The target was (4S)-4-hydroxy-5-phosphonooxypentane-2,3-dione isomerase, modelled with this sequence: MHVTLVEINVKEDKVEQFVEVFRANHQGSLLEPGNLRFDVLQDESIPTRFYIYEAYVDEAAVAAHKKTPHYLRCVEELEGLMTGPRKKTTFIGLMP

The starting design was a 63-residue minibinder: GETQEELDREEEEDLDEALAMYEESRERYRGDPEADEYIQTEIDMIRERKAVLAARRARAAAQ

Co-folded model of the target and the binder:
């Protein structure tokens, strides 16, 4: 099981746009046969900070996700919304 | 680095993989109209993009 936590920091005036961008990616990701989890989380104290909690059956499923049109549109649309690069941490899913 | 032809070929391969994935998802979610609508929209966009790439390749080959 391949698990990632992605931290995304968003410009103050772009929070609503960020949510709409990720609504589309979330729907598409949940439909992928290899996706096990795709949680879009907002920090309670820092409304511009988000975490994407993702899990996939294996690395091939992650590679397939990154080739989907819904992922590629999401990445493209994010370019103007973020204050800096995404920060990704990967994990082994011991007890998911 | 990469030429336009190389980039297009890579994109076509990725689109074919995505198409196969969406077709598998359509089967898995048979009977779910919201999922079906989403998947069909994505497939239609893939087919449209593939047609653009195919036309570009055909024009390059005709030179």
């Amino acid at each position: 099981m391949h698990v990632t936590l992605v931290e995304i920091n968003v410009k103050e005036d772009k929070v609503e746009q960020f949510v709409e961008v990720f609504r589309a990616n979330h729907q598409g990701s949940l439909l992928e046969p290899g996706n096990l989890r795709f949680d879009v989380l907002q920090d309670e104290s820092i409304p511009t900070r988000f975490y994407i909690y993702e899990a996939y059956v294996d690395e091939a499923a992650v590679a397939a996700h990154k080739k989907t049109p819904h992922y590629l549109r999401c990445v493209e649309e994010l370019e103007g919304l973020m204050t800096g690069p995404r920060k990704k941490t990967t994990f082994i899913g011991l007890m998911p | 680095g990469e030429t336009q032809e190389e980039l297009d070929r890579e994109e076509e391969e990725d689109l074919d993989e995505a198409l196969a994935m969406y077709e598998e998802s359509r089967e898995r979610y048979r009977g779910d109209p919201e999922a079906d609508e989403y998947i069909q929209t994505e497939i239609d966009m893939i087919r449209e993009r593939k047609a653009v790439l195919a036309a570009r390749r055909a024009r390059a080959a005709a030179q």

The site spanned two stretches of the target, A24 to P33 and K67 to R73. It offered nonpolar surface at L31, P33 and P69, and positive charges at K67 and R73. Two binder helices lay across it, the first pairing D14 and E17 with target K67 and the second pairing E42 with target R73.

The structures and the effect of each substitution came from computational prediction, not measurement. Each variant was made from, and compared with, the working design, meaning the best sequence up to that point.

E24M, in the binder's first helix, scored below the starting design. Glutamate had rested against target P33, whereas methionine found no lasting contact. Binder D14 also lost its salt bridge to target K67, and binder R28 its hydrogen bond to the P33 backbone. These losses may have outweighed a new contact between binder A18 and target P69.

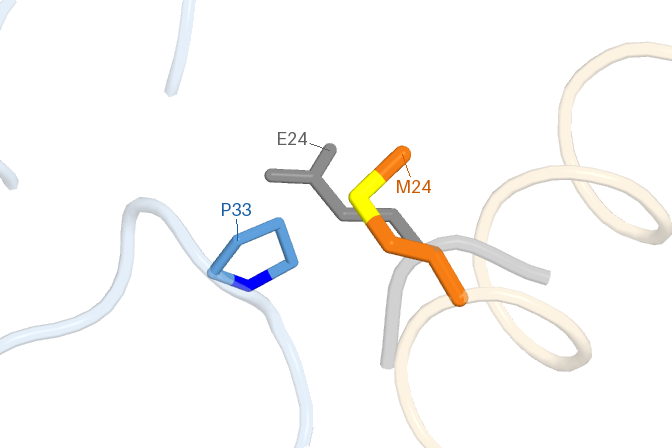
E24M beside target P33, with the old side chain in gray, the new one in orange and the target in blue. Here and below, any dashes link polar atoms that lie close in one sampled model; the text counts only contacts that most of the models share.

Y38H, in the second helix, made the modelled interaction much weaker. Tyrosine had covered target Q27, G28 and L31 and hydrogen-bonded to the backbone of A24 and G28. The histidine variant could not be placed reliably, so it is only an inference that a smaller, more polar ring suited this patch poorly.

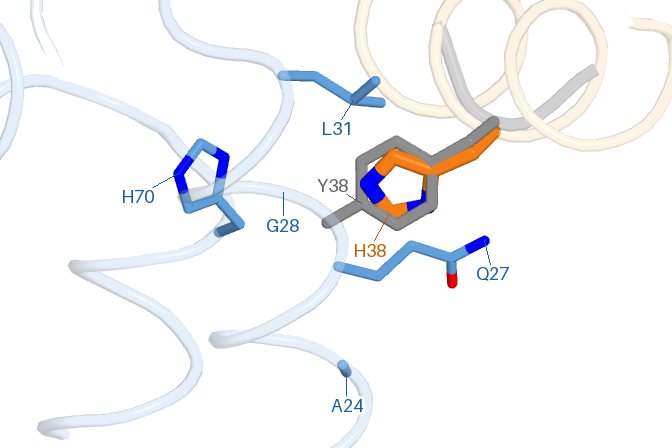
Y38H with target A24, Q27, G28, L31 and H70.

With M21T, in the first helix, predicted affinity was far lower. Methionine had reached both stretches of the site, touching target E32, P33 and T68. No dependable binding arrangement emerged with threonine, whose short, branched side chain probably could not span that gap.

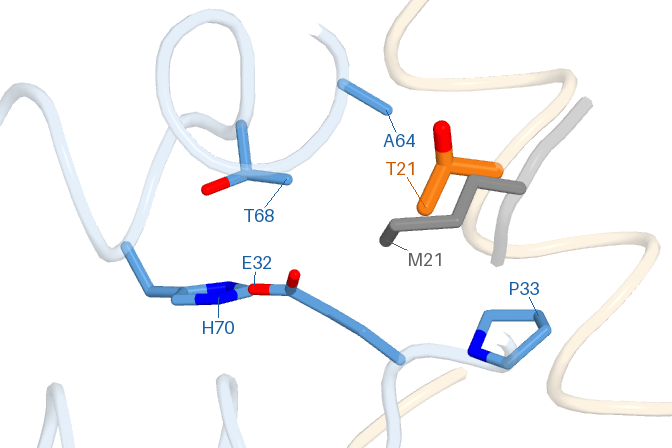
M21T among target E32, P33, A64, T68 and H70.

Y38F was predicted to strengthen binding and entered the working design. Removing the hydroxyl gave up the hydrogen bonds to the target backbone, but the ring stayed against Q27, G28 and L31 and now also packed against A24. Nonpolar coverage apparently mattered more here, perhaps because those bonds did not repay the cost of stripping water from the hydroxyl.

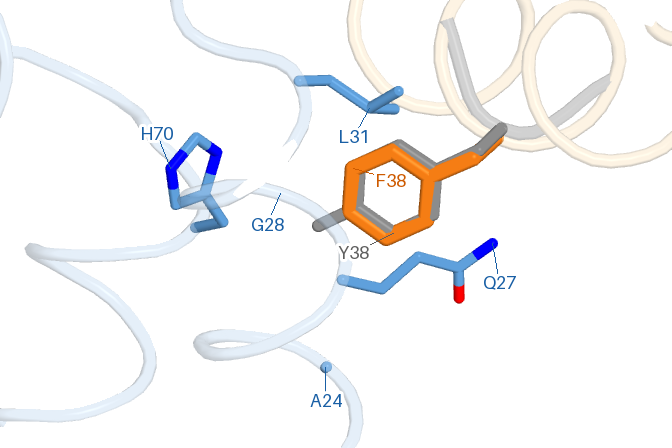
Y38F with target A24, Q27, G28, L31 and H70.

R28Y, in the first helix, scored far below the working design. Arginine had lain against target P33 and donated a hydrogen bond to its backbone, while tyrosine made no persistent contact. A rigid ring seemed a poor replacement for a flexible chain whose tip could reach a carbonyl.

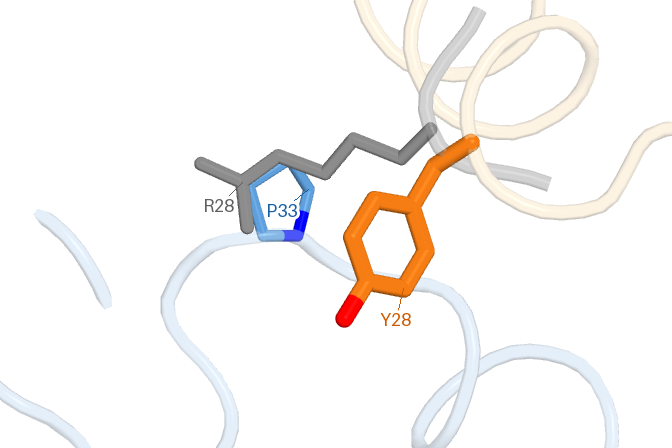
R28Y beside target P33.

At the neighbouring position, Y29H gave higher predicted affinity and was carried forward with Y38F. Histidine kept tyrosine's contact with target L31 but not its hydrogen bond to the L30 backbone, and binder F38 lost touch with target A24. The contacts did not explain the gain.

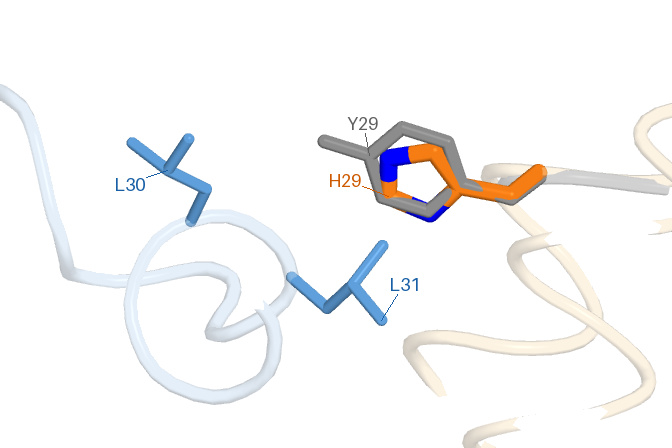
Y29H next to target L30 and L31.

The modelled interaction got weaker with A35L, in the second helix. Both alanine and leucine touched target L31, but the surrounding contacts shifted. Binder Y22 and S25 now met L31 too, and binder A18 reached target P69. Meanwhile binder E17 lost its packing and salt bridge with target K67, and binder M21 left target T68. The added bulk may have changed how the helices sat.

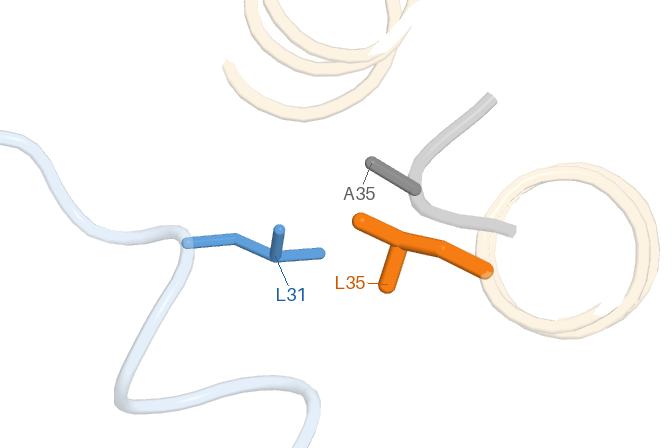
A35L beside target L31.

M21D was predicted to weaken binding greatly. Methionine's contacts with target E32, P33 and T68 disappeared, and aspartate formed no stable ones of its own. Packing was also lost between binder E17 and target K67, and between binder E24 and target P33. Aspartate was probably too short and polar, and target E32 may have repelled it.

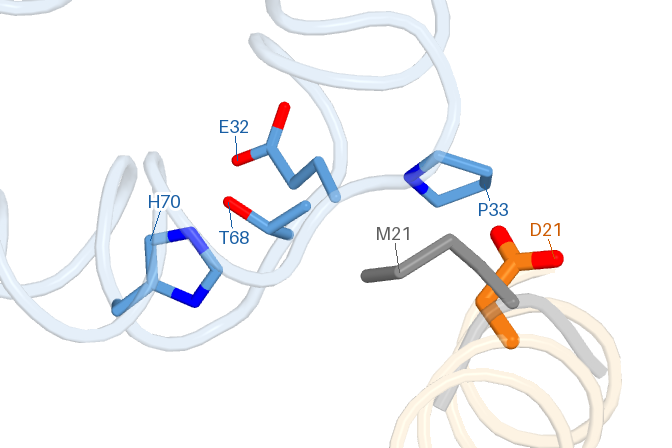
M21D among target E32, P33, T68 and H70.

R28W lowered predicted affinity. In this working design arginine packed against target P33 without the earlier hydrogen bond, and tryptophan failed to hold even that contact. Together with R28Y, this suggested that aromatic rings could not settle against the proline from this position.

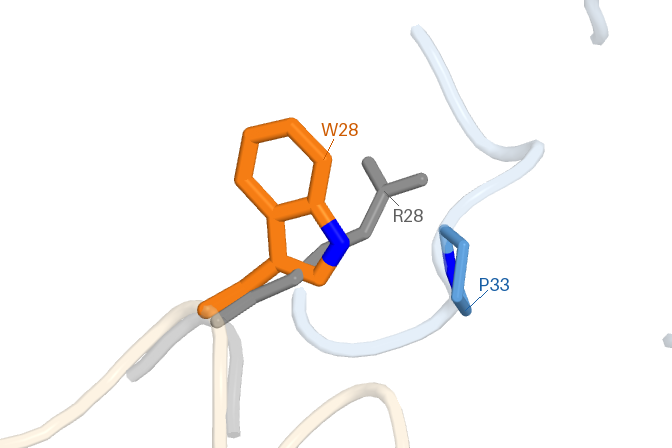
R28W beside target P33.

A35K scored below the working design. Lysine still touched target L31, and binder A18 and F38 picked up target P69 and A24, respectively. However, binder M21 came away from target P33 and T68, and binder E17 no longer packed against target K67. As with leucine, a larger side chain seemed to disturb the first helix's fit.

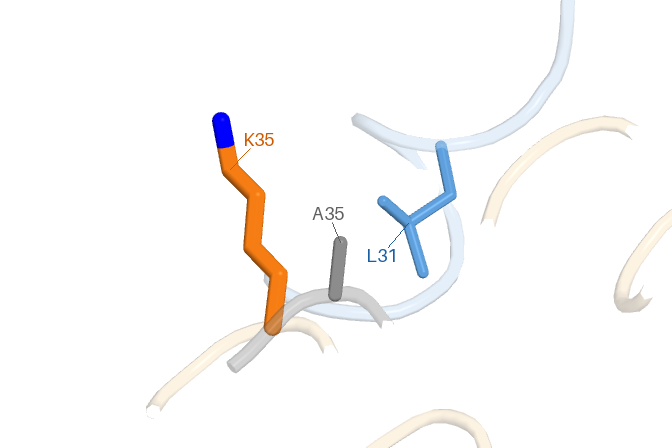
A35K beside target L31.

F38V weakened the modelled interaction. Valine retained the contacts with target Q27 and L31 but missed G28. Glycine leaves the backbone of a helix exposed, and a broad ring probably covered that flat spot better than a short, branched group.

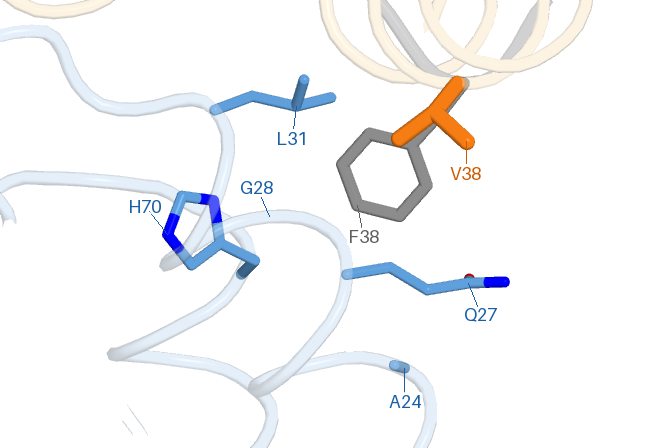
F38V with target A24, Q27, G28, L31 and H70.

Predicted affinity fell sharply with E42K, in the second helix. Glutamate had formed a salt bridge with target R73, and the lysine variant had no trustworthy placement on the target. The likely cause was the exchange of an attractive charge pair for a repulsive one.

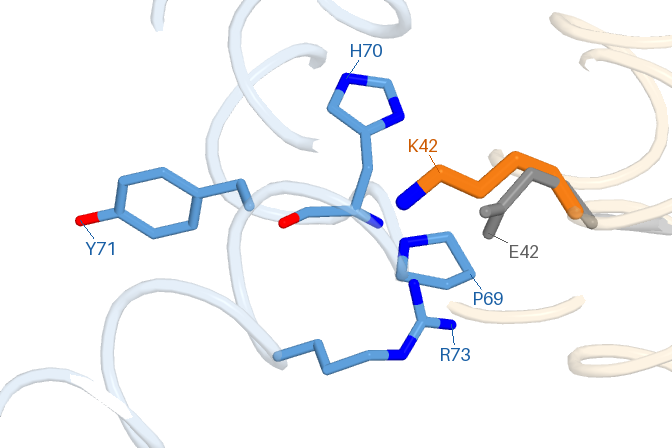
E42K, overlaid on the working design's pose, with target P69, H70, Y71 and R73.

M21R was predicted to weaken binding. Arginine touched target A64 in place of E32, P33 and T68. Binder R28 regained its hydrogen bond to the target P33 backbone, and binder E42 added contacts with target P69 and the H70 backbone. Against that, binder E17 lost its packing and salt bridge with target K67, and binder Y22 left P69. Length alone did not appear to replace methionine's nonpolar fit.

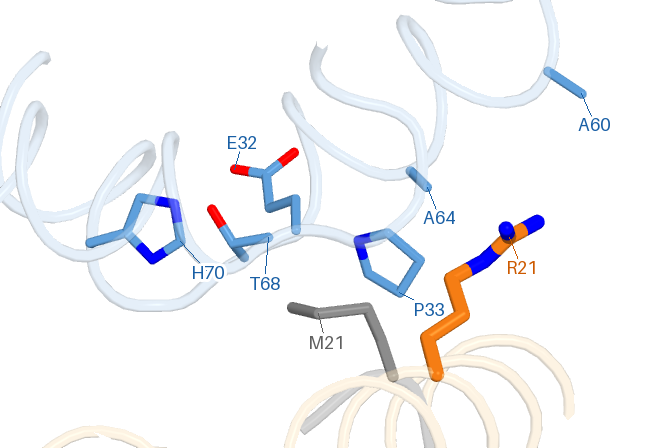
M21R among target E32, P33, A60, A64, T68 and H70.

F38T scored far below the working design. Phenylalanine had touched target Q27, G28 and L31, but threonine reached only L31. Since threonine is close to valine in size and shape, the larger drop suggested a penalty for polarity on top of the loss of the ring.

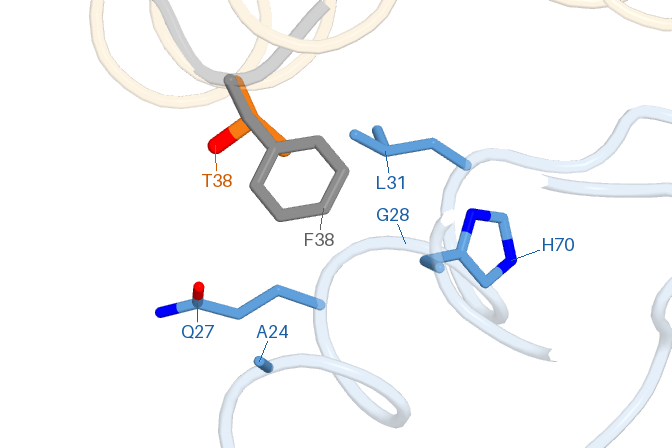
F38T with target A24, Q27, G28, L31 and H70.

With F38D, the modelled interaction became much weaker. The variant could not be positioned with any certainty, leaving its contacts unknown. A small, charged group was presumably ill suited to the patch that the ring had covered at target Q27, G28 and L31.

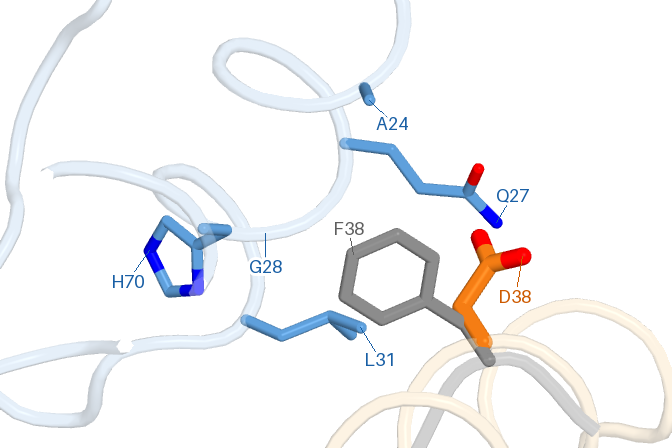
F38D, overlaid on the working design's pose, with target A24, Q27, G28, L31 and H70.

M45Y, in the second helix, gave much higher predicted affinity and was kept. Methionine had leaned on target R73, whereas tyrosine lay against P69, which binder Y22 and I46 also touched. Aromatic rings often stack favourably on proline, which may account for the gain.

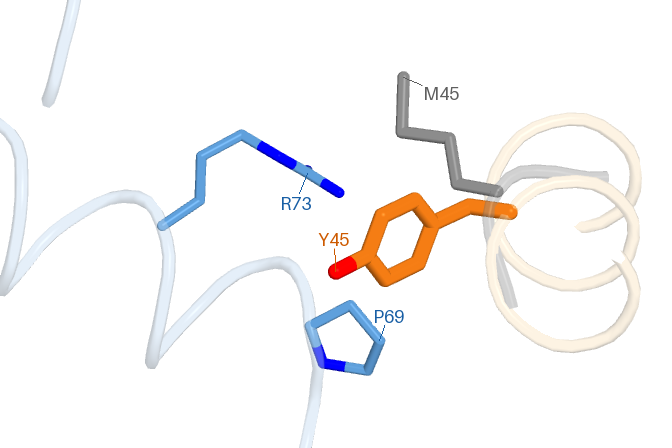
M45Y with target P69 and R73.

The best design combined Y29H, Y38F and M45Y and scored far above the start: GETQEELDREEEEDLDEALAMYEESRERHRGDPEADEFIQTEIDYIRERKAVLAARRARAAAQ

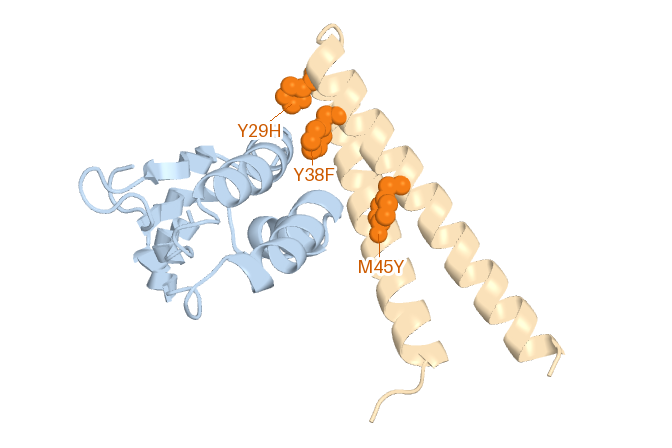
The whole final complex, with the target in pale blue, the binder in pale orange and the side chains changed from the start as orange spheres.

Overall, the predictions favoured a binder that covered target L31, P33 and P69 and met the nearby positive charges with acidic residues. On the binder's second helix, this meant a nonpolar ring at position 38 over target G28 and L31, tyrosine at 45 against target P69, a small residue at 35, and glutamate at 42 opposite target R73. On the first helix, they favoured methionine at 21, glutamate at 24 and arginine at 28 around target P33, with histidine at 29 against L31. Binder D14, E17, Y22, S25, I39 and I46 also contributed contacts but were never varied.

The changes to avoid, according to these predictions, were smaller or more polar residues at binder position 38, short polar or charged residues at 21, methionine at 24, aromatic rings at 28, extra bulk at 35 and a positive charge at 42.